Student: The target is an anti-sigma factor antagonist from Bacteroidota: MAFEIRKNDKYTLVKVNTDRLDTNNAPELKSELVVINNNGEKNIVLDLSSVTYCDSSGLRSVLVANRLCEDAIGTFILCGLQPDVENLVKISMLHTVLLITDTVEEAEELLEKKENL

The starting minibinder is: GEEEEEEEESAYGELMEILEGLIDFLFDILRDGSEEEIEKRYKEVIKRLKKLIKKEKGSEQLEKALNYFKYLYKKYKKKKKQ

In silico complex, binder last:
């Protein structure tokens, strides 16, 4: 399966199980994120820990995910960035608008802190 | 009331378009795209950034983004001279 989706009481985890997030699968990821959001899920954690290559289409799908959560007054967290993808996020300045953690566990901790604020 | 919603959504929408333009600019550079295409993209993004900065009364975040983008283009131009 290209995408693994697991929902719990606090957020929906979306994991990209392929080593590429590019023009071949980024439109499908965008469609899945829209469906999740339309179902009322406003907190999404996107796990890219298996992804070694990302292109402009992939980066655009990440930006869309962030916008969907922001419009729903929820939280989007990106995690598991490998070095090449992390560099692309940094040089594109997406790190200035994204919440980024190393692991899903850290993303869960961040979501708990926002809830307890 | 509704006019205020349009202005705020327009400013946020402009920011999203600017970030998309930056992504395209970076990938044009990474794939050794034509100098004409890269310069055109740079000018379009700079124009949009400056327009948004005027609209938001000199937002610090937007000014940092403008300076960073100018730095990236200057670095690209310097590399081409080598």
């Amino acid at each position: 399966m290209a995408f693994e989706i697991r929902k719990n009481d606090k957020y929906t985890l979306v994991k990209v199980n392929t080593d590429r997030l590019d023009t071949n699968n980024a439109p499908e990821l965008k469609s899945e994120l829209v469906v999740i959001n339309n179902n009322g899920e406003k907190n999404i954690v996107l796990d890219l820990s298996s992804v070694t290559y990302c292109d402009s289409s992939g980066l655009r799908s990440v930006l869309v995910a962030n916008r969907l959560c922001e419009d729903a007054i929820g939280t989007f967290i990106l995690c598991g960035l490998q070095p090449d993808v992390e560099n692309l996020v940094k040089i594109s300045m997406l790190h200035t608008v994204l919440l980024i953690t190393d692991t899903v566990e850290e993303a869960e901790e961040l979501l708990e802190k926002k809830e307890n604020l | 009331g509704e006019e205020e919603e349009e202005e705020e959504e327009s400013a946020y929408g402009e920011l999203m378009e600017i970030l998309e333009g930056l992504i395209d600019f970076l990938f044009d550079i990474l794939r050794d795209g034509s100098e004409e295409e890269i310069e055109k993209r740079y000018k379009e993004v700079i124009k949009r950034l400056k327009k948004l900065i005027k609209k938001e009364k000199g937002s610090e975040q937007l000014e940092k983004a403008l300076n960073y983008f100018k730095y990236l283009y200057k670095k690209y131009k310097k590399k081409k001279k080598q």

Every structure and outcome here comes from computed predictions, with nothing measured.

Could you tell me whether Y12R+F27M+L72S improves affinity? Binder Tyr12 rests on target Arg67, Phe27 covers target Cys54, Asp55, Ser56 and Leu88, and Leu72 grazes target Ile91.

Tutor: No, predicted affinity drops, and the mutant has no reliable placement. Losing aromatic packing may contribute, but these edits can't be separated. The starting design remains the template, our best so far.

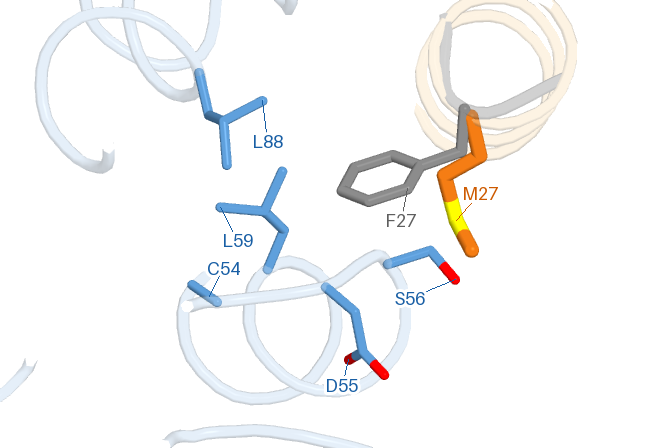
F27M, overlaid on the earlier pose near target Cys54, Asp55, Ser56 and Leu88, with the old side chain gray, the new orange and the target blue. Only one of the repeated predictions is pictured each time, with dashes for its possible hydrogen bonds; some don't hold up in repeat predictions, and the text doesn't count them.

Student: Suppose L30W+A65S+L72K were present. Binder Leu30 and Leu72 brush target Leu88 and Ile91 respectively, and Ala65 meets target Met93. Would it be a poorer binder?

Tutor: Yes, a poorer one is predicted, with an uncertain pose. Polar groups may suit those greasy neighbours badly, or tryptophan may be too bulky.

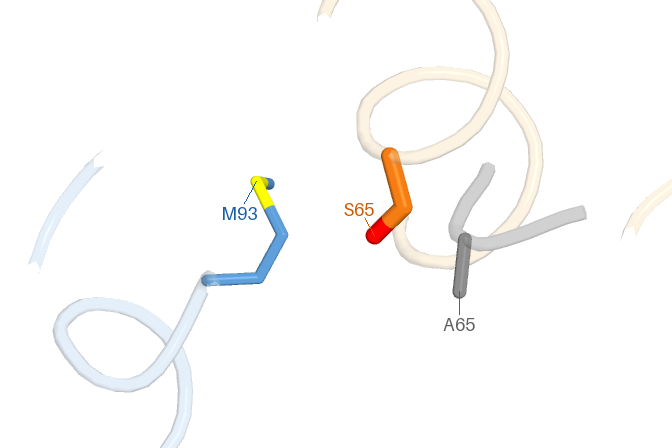
A65S beside target Met93.

Student: Is L22M+L26V better, worse or the same? In the binder's first helix, Leu22 touches target Ser92 and Met93, and Leu26 touches target Ile91 and Ser92.

Tutor: Better, by prediction, so both edits enter the template. Met22 keeps target Met93, and Val26 keeps target Ile91. Flexible methionine and smaller valine may fit more comfortably, though neither earns separate credit.

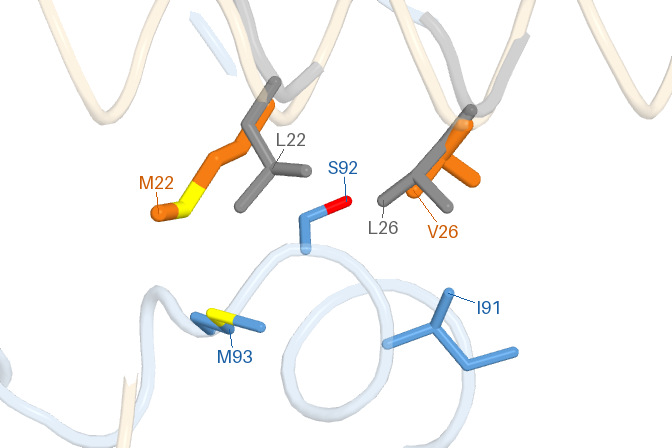
L22M+L26V near target Ile91, Ser92 and Met93.

Student: Could I23M+Y68Q boost binding? Binder Ile23 sits against target Ser56, Leu59 and Leu94, and Tyr68, in the third helix, against target Met93.

Tutor: No, it is expected to reduce binding greatly, and no convincing pose emerges. Perhaps methionine can't reproduce isoleucine's branched shape, but the pair leaves the cause open.

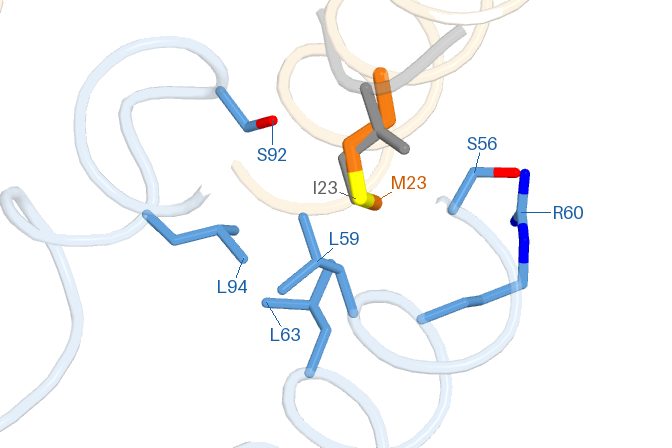
I23M among target Ser56, Leu59 and Leu94.

Student: Is V26Y+F69A a stronger binder? Binder Val26 touches target Ile91, while Phe69 has no consistent target partner.

Tutor: No, it's modelled as weaker. Tyr26 reaches target Leu88 as well as Ile91, and binder Gln61 picks up target Thr96. The added contacts don't explain the loss, though a large ring might crowd this spot.

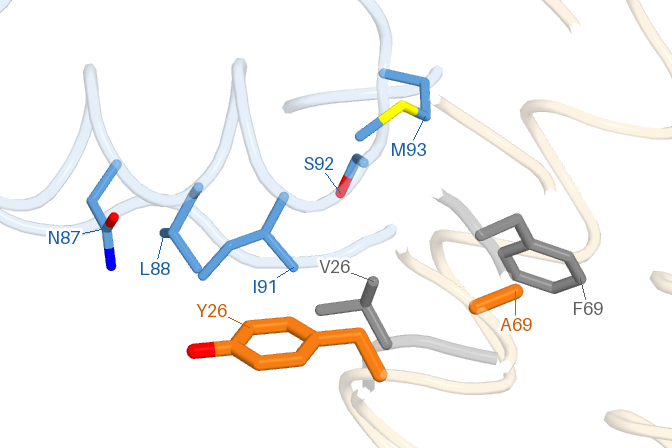
V26Y+F69A with target Leu88, Ile91 and Met93.

Student: I'd like to know whether V26G+F27L improves affinity. Binder Val26 leans on target Ile91, and Phe27 on target Asp55, Ser56, Leu59 and Leu88.

Tutor: No, computed affinity drops. Gly26 hardly reaches target Ile91, and Leu27 retains only target Asp55 and Leu88. The binder shifts, its Arg31 hydrogen-bonding to target Tyr53 while its Tyr12, Leu15 and Leu19 lose some packing. The smaller side chains probably seat the helix less well.

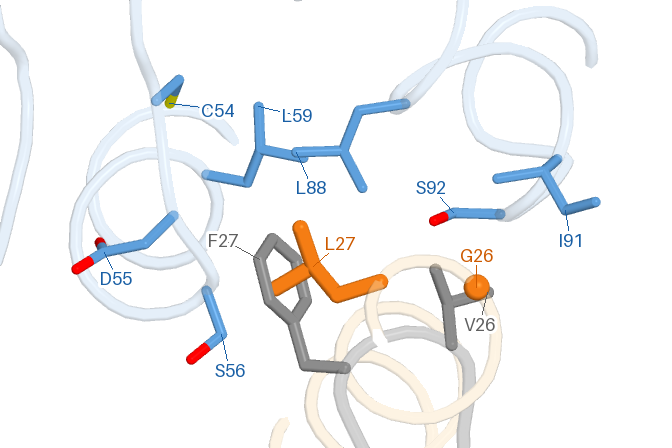
V26G+F27L near target Asp55, Leu88 and Ile91.

Student: With M16S+F69L, would it become a poorer binder? Binder Met16 lies on target Leu63, and Phe69 makes no lasting target contact.

Tutor: No, it's predicted to be about as good, so the template stays. Ser16 just skims target Arg67, while binder Ala65 gains packing on target Met93, possibly offsetting the loss.

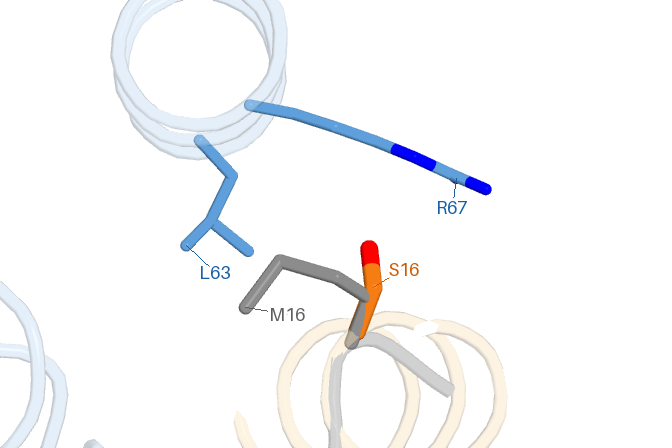
M16S beside target Leu63 and Arg67.

Student: Is F69A alone better, worse or the same? It removes that binder ring with no regular target partner.

Tutor: Better in the prediction, and it joins the template. Ala69 doesn't engage the target either, but binder Met22 gains target Ser92, and Ala65 gains target Met93. Removing bulk may let the helices settle. This also points to Tyr26 as the trouble in V26Y+F69A.

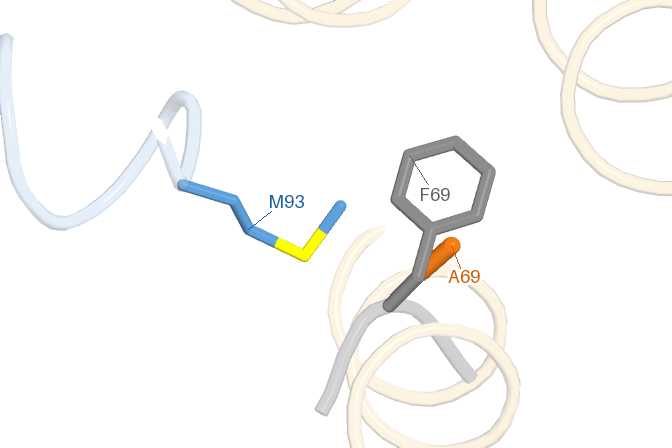
F69A with target Met93.

Student: Could I23M+F27K boost binding? Binder Ile23 contacts target Ser56, Leu59, Arg60 and Leu94, and Phe27 contacts target Asp55, Ser56, Leu59 and Leu88.

Tutor: No, modelled binding falls sharply, with no trustworthy pose. Burying lysine's charge against leucines is probably costly, and both mutants containing Met23 fare badly, though neither isolates it.

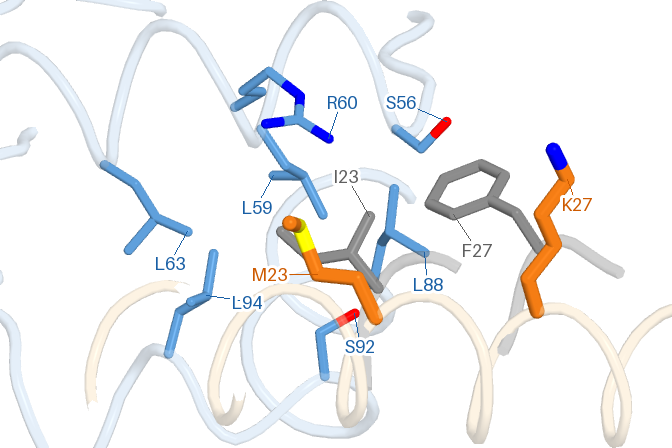
I23M+F27K among target Ser56, Leu59, Leu88 and Leu94.

Student: Is L19I+M22L stronger? Binder Leu19 nestles among target Leu63, Met93, Leu94 and Val97, and Met22 meets target Ser92 and Met93.

Tutor: No, it's predicted to be much weaker. Leu22 keeps the same partners, but Ile19 loses target Leu63. Binder Tyr12 trades packing on target Arg67 and Glu70 for a hydrogen bond to the latter, and Ile23 loses target Arg60. Isoleucine, branching nearer the backbone, may lack leucine's reach, although undoing Met22 could also matter.

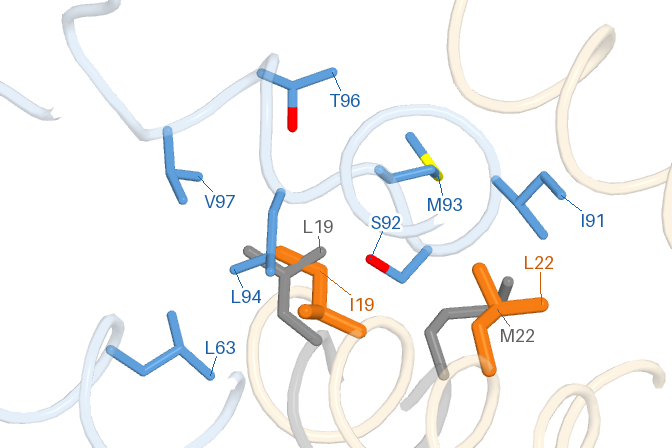
L19I+M22L near target Leu63, Ser92, Met93 and Val97.

Student: Can you tell me whether E20V+I23L improves affinity? Binder Glu20 lightly touches target Arg60 and Leu63, while Ile23 fits against target Ser56, Leu59, Arg60 and Leu94.

Tutor: No, predicted affinity drops steeply. Val20 keeps those glancing contacts, but Leu23 holds only target Ser56 and Leu59. Binder Met16 also loses target Val97, and Met22 loses target Ser92. Position 23 seems to need isoleucine's shape as well as its greasiness, though losing glutamate's charge may contribute.

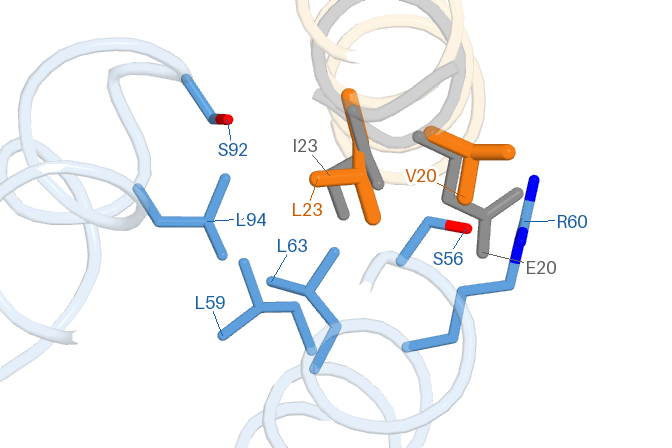
E20V+I23L with target Ser56, Leu59, Arg60 and Leu94.

Student: Suppose M16Y were present, where binder Met16 touches target Leu63 and Val97. Would binding be poorer?

Tutor: No, it's computed to be about as good, and the template keeps Met16. Tyr16 retains those partners, packs against target Arg67 and hydrogen-bonds to target Asn66. However, binder Tyr12 loses those same Arg67 and Asn66 interactions, and Ile23 loses target Arg60. The tyrosines may be competing.

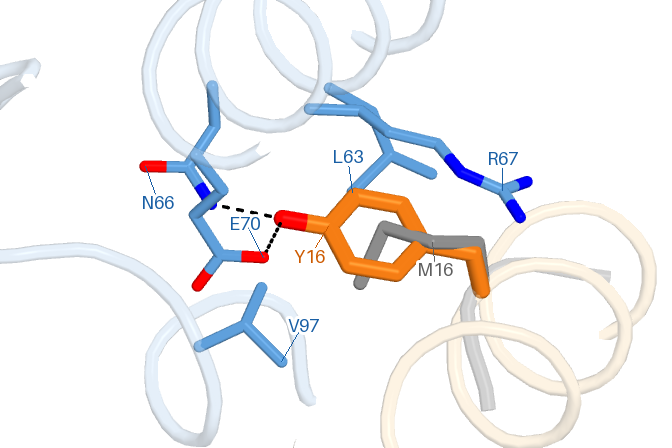
M16Y beside target Leu63, Asn66, Arg67 and Val97.

Student: Is D24F+V26I+F27S better, worse or the same? Binder Asp24 forms a salt bridge with target Arg60, Val26 touches target Ile91, and Phe27 covers target Asp55, Ser56, Leu59 and Leu88.

Tutor: Far worse, by prediction, and its placement is unreliable. Removing both the bridging charge and the ring at 27 is a plausible cause, but each edit's share is unknown.

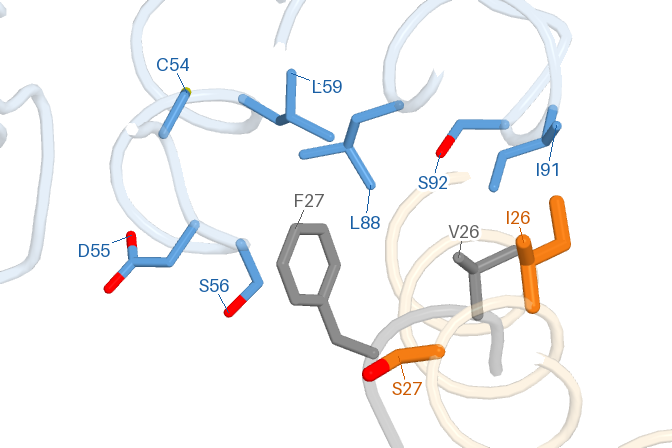
V26I+F27S near target Asp55, Leu59, Leu88 and Ile91.

Student: Could Y12K+M16Y+Y68Q boost binding? Binder Tyr12 hydrogen-bonds to target Asn66 and lies against Arg67 and Glu70 there. Met16 touches target Leu63 and Val97, and Tyr68 touches target Ile91 and Met93.

Tutor: Yes, a boost is expected, and this becomes the template. Lys12 only grazes target Glu70, while Tyr16 packs against target Leu63, Arg67 and Val97 and hydrogen-bonds to target Asn66 and Glu70. Gln68 keeps the old packing and hydrogen-bonds to target Ile91's backbone. Binder Glu20 and Val26 gain some packing, while Met22 and Ile23 lose some. Since M16Y alone changes little, replacing Tyr12 may free room for Tyr16, but Gln68 could also contribute.

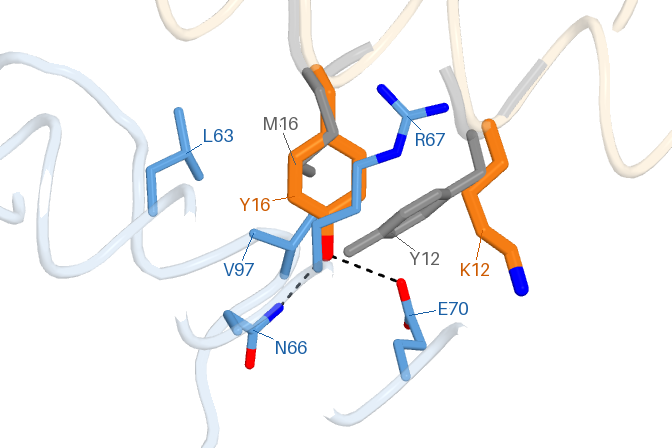
Y12K+M16Y with target Leu63, Asn66, Arg67 and Glu70.

Student: Is E20D+D28G a stronger binder? Binder Glu20 packs against target Arg60 and forms a salt bridge with it, while Asp28 has no persistent target contact.

Tutor: No, it's modelled to bind about as well, so neither edit is kept. Asp20 preserves both interactions, and Gly28 stays uninvolved. Either acid apparently reaches the arginine.

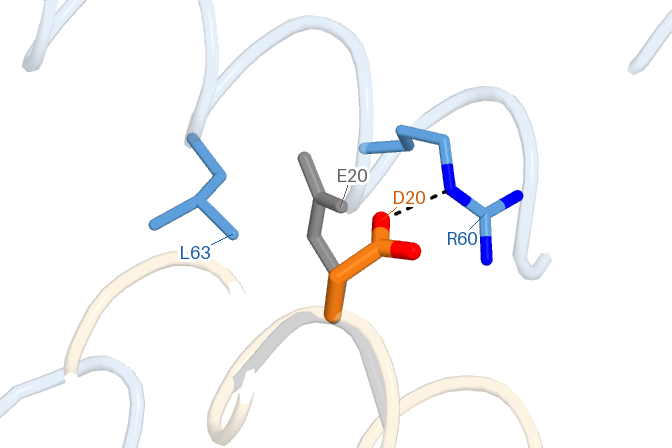
E20D beside target Arg60 and Leu63.

Student: Would you tell me whether Q61T+A65I improves affinity? In the binder's third helix, Gln61 touches target Thr96, and Ala65 touches target Met93.

Tutor: Yes, predicted affinity improves, and both edits are kept. The partners are unchanged, so contacts alone don't explain it. Isoleucine may cover the greasy methionine more fully, or compact threonine may fit better.

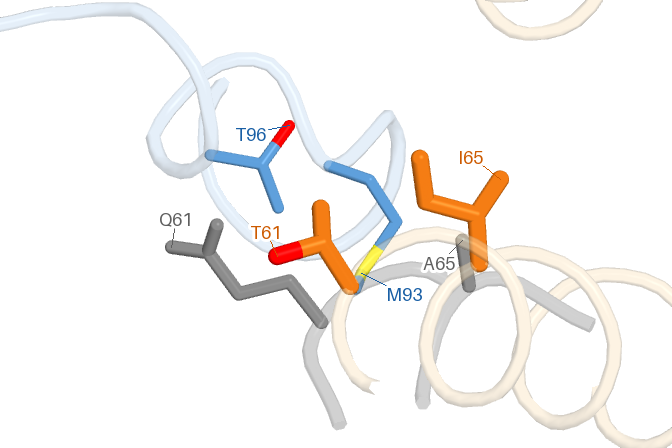
Q61T+A65I against target Met93 and Thr96.

Student: Which design is best overall?

Tutor: The one carrying Y12K+M16Y+L22M+L26V+Q61T+A65I+Y68Q+F69A. It has a confidently modelled interface and is predicted to bind far better than the start: GEEEEEEEESAKGELYEILEGMIDFVFDILRDGSEEEIEKRYKEVIKRLKKLIKKEKGSETLEKILNQAKYLYKKYKKKKKQ

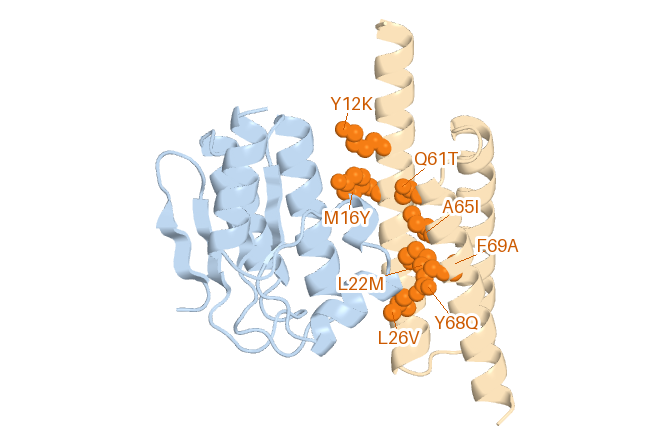
The final complex, with the target pale blue, the binder pale orange and side chains that differ from the start as orange spheres.

Student: So what does this target want from a binder?

Tutor: The predictions favor a closely fitted hydrophobic face on the first helix: Leu19 against target Leu63, Met93, Leu94 and Val97, Ile23 against target Ser56, Leu59 and Leu94, and aromatic Phe27 reaching target Leu88. Flexible Met22 and small Val26 sit around target Ser92. Alongside, they favor acids at binder positions 20 and 24 facing target Arg60, and Tyr16 hydrogen-bonding to target Asn66 and Glu70, apparently best without a rival tyrosine at 12.

On the third helix, they favor compact Thr61 at target Thr96, hydrophobic Ile65 at target Met93, Gln68 bonding to target Ile91's backbone, and little bulk at 69. They discourage replacing binder Leu19, Ile23 or Phe27, even conservatively, and putting glycine or tyrosine at 26, though these warnings all come from combined edits.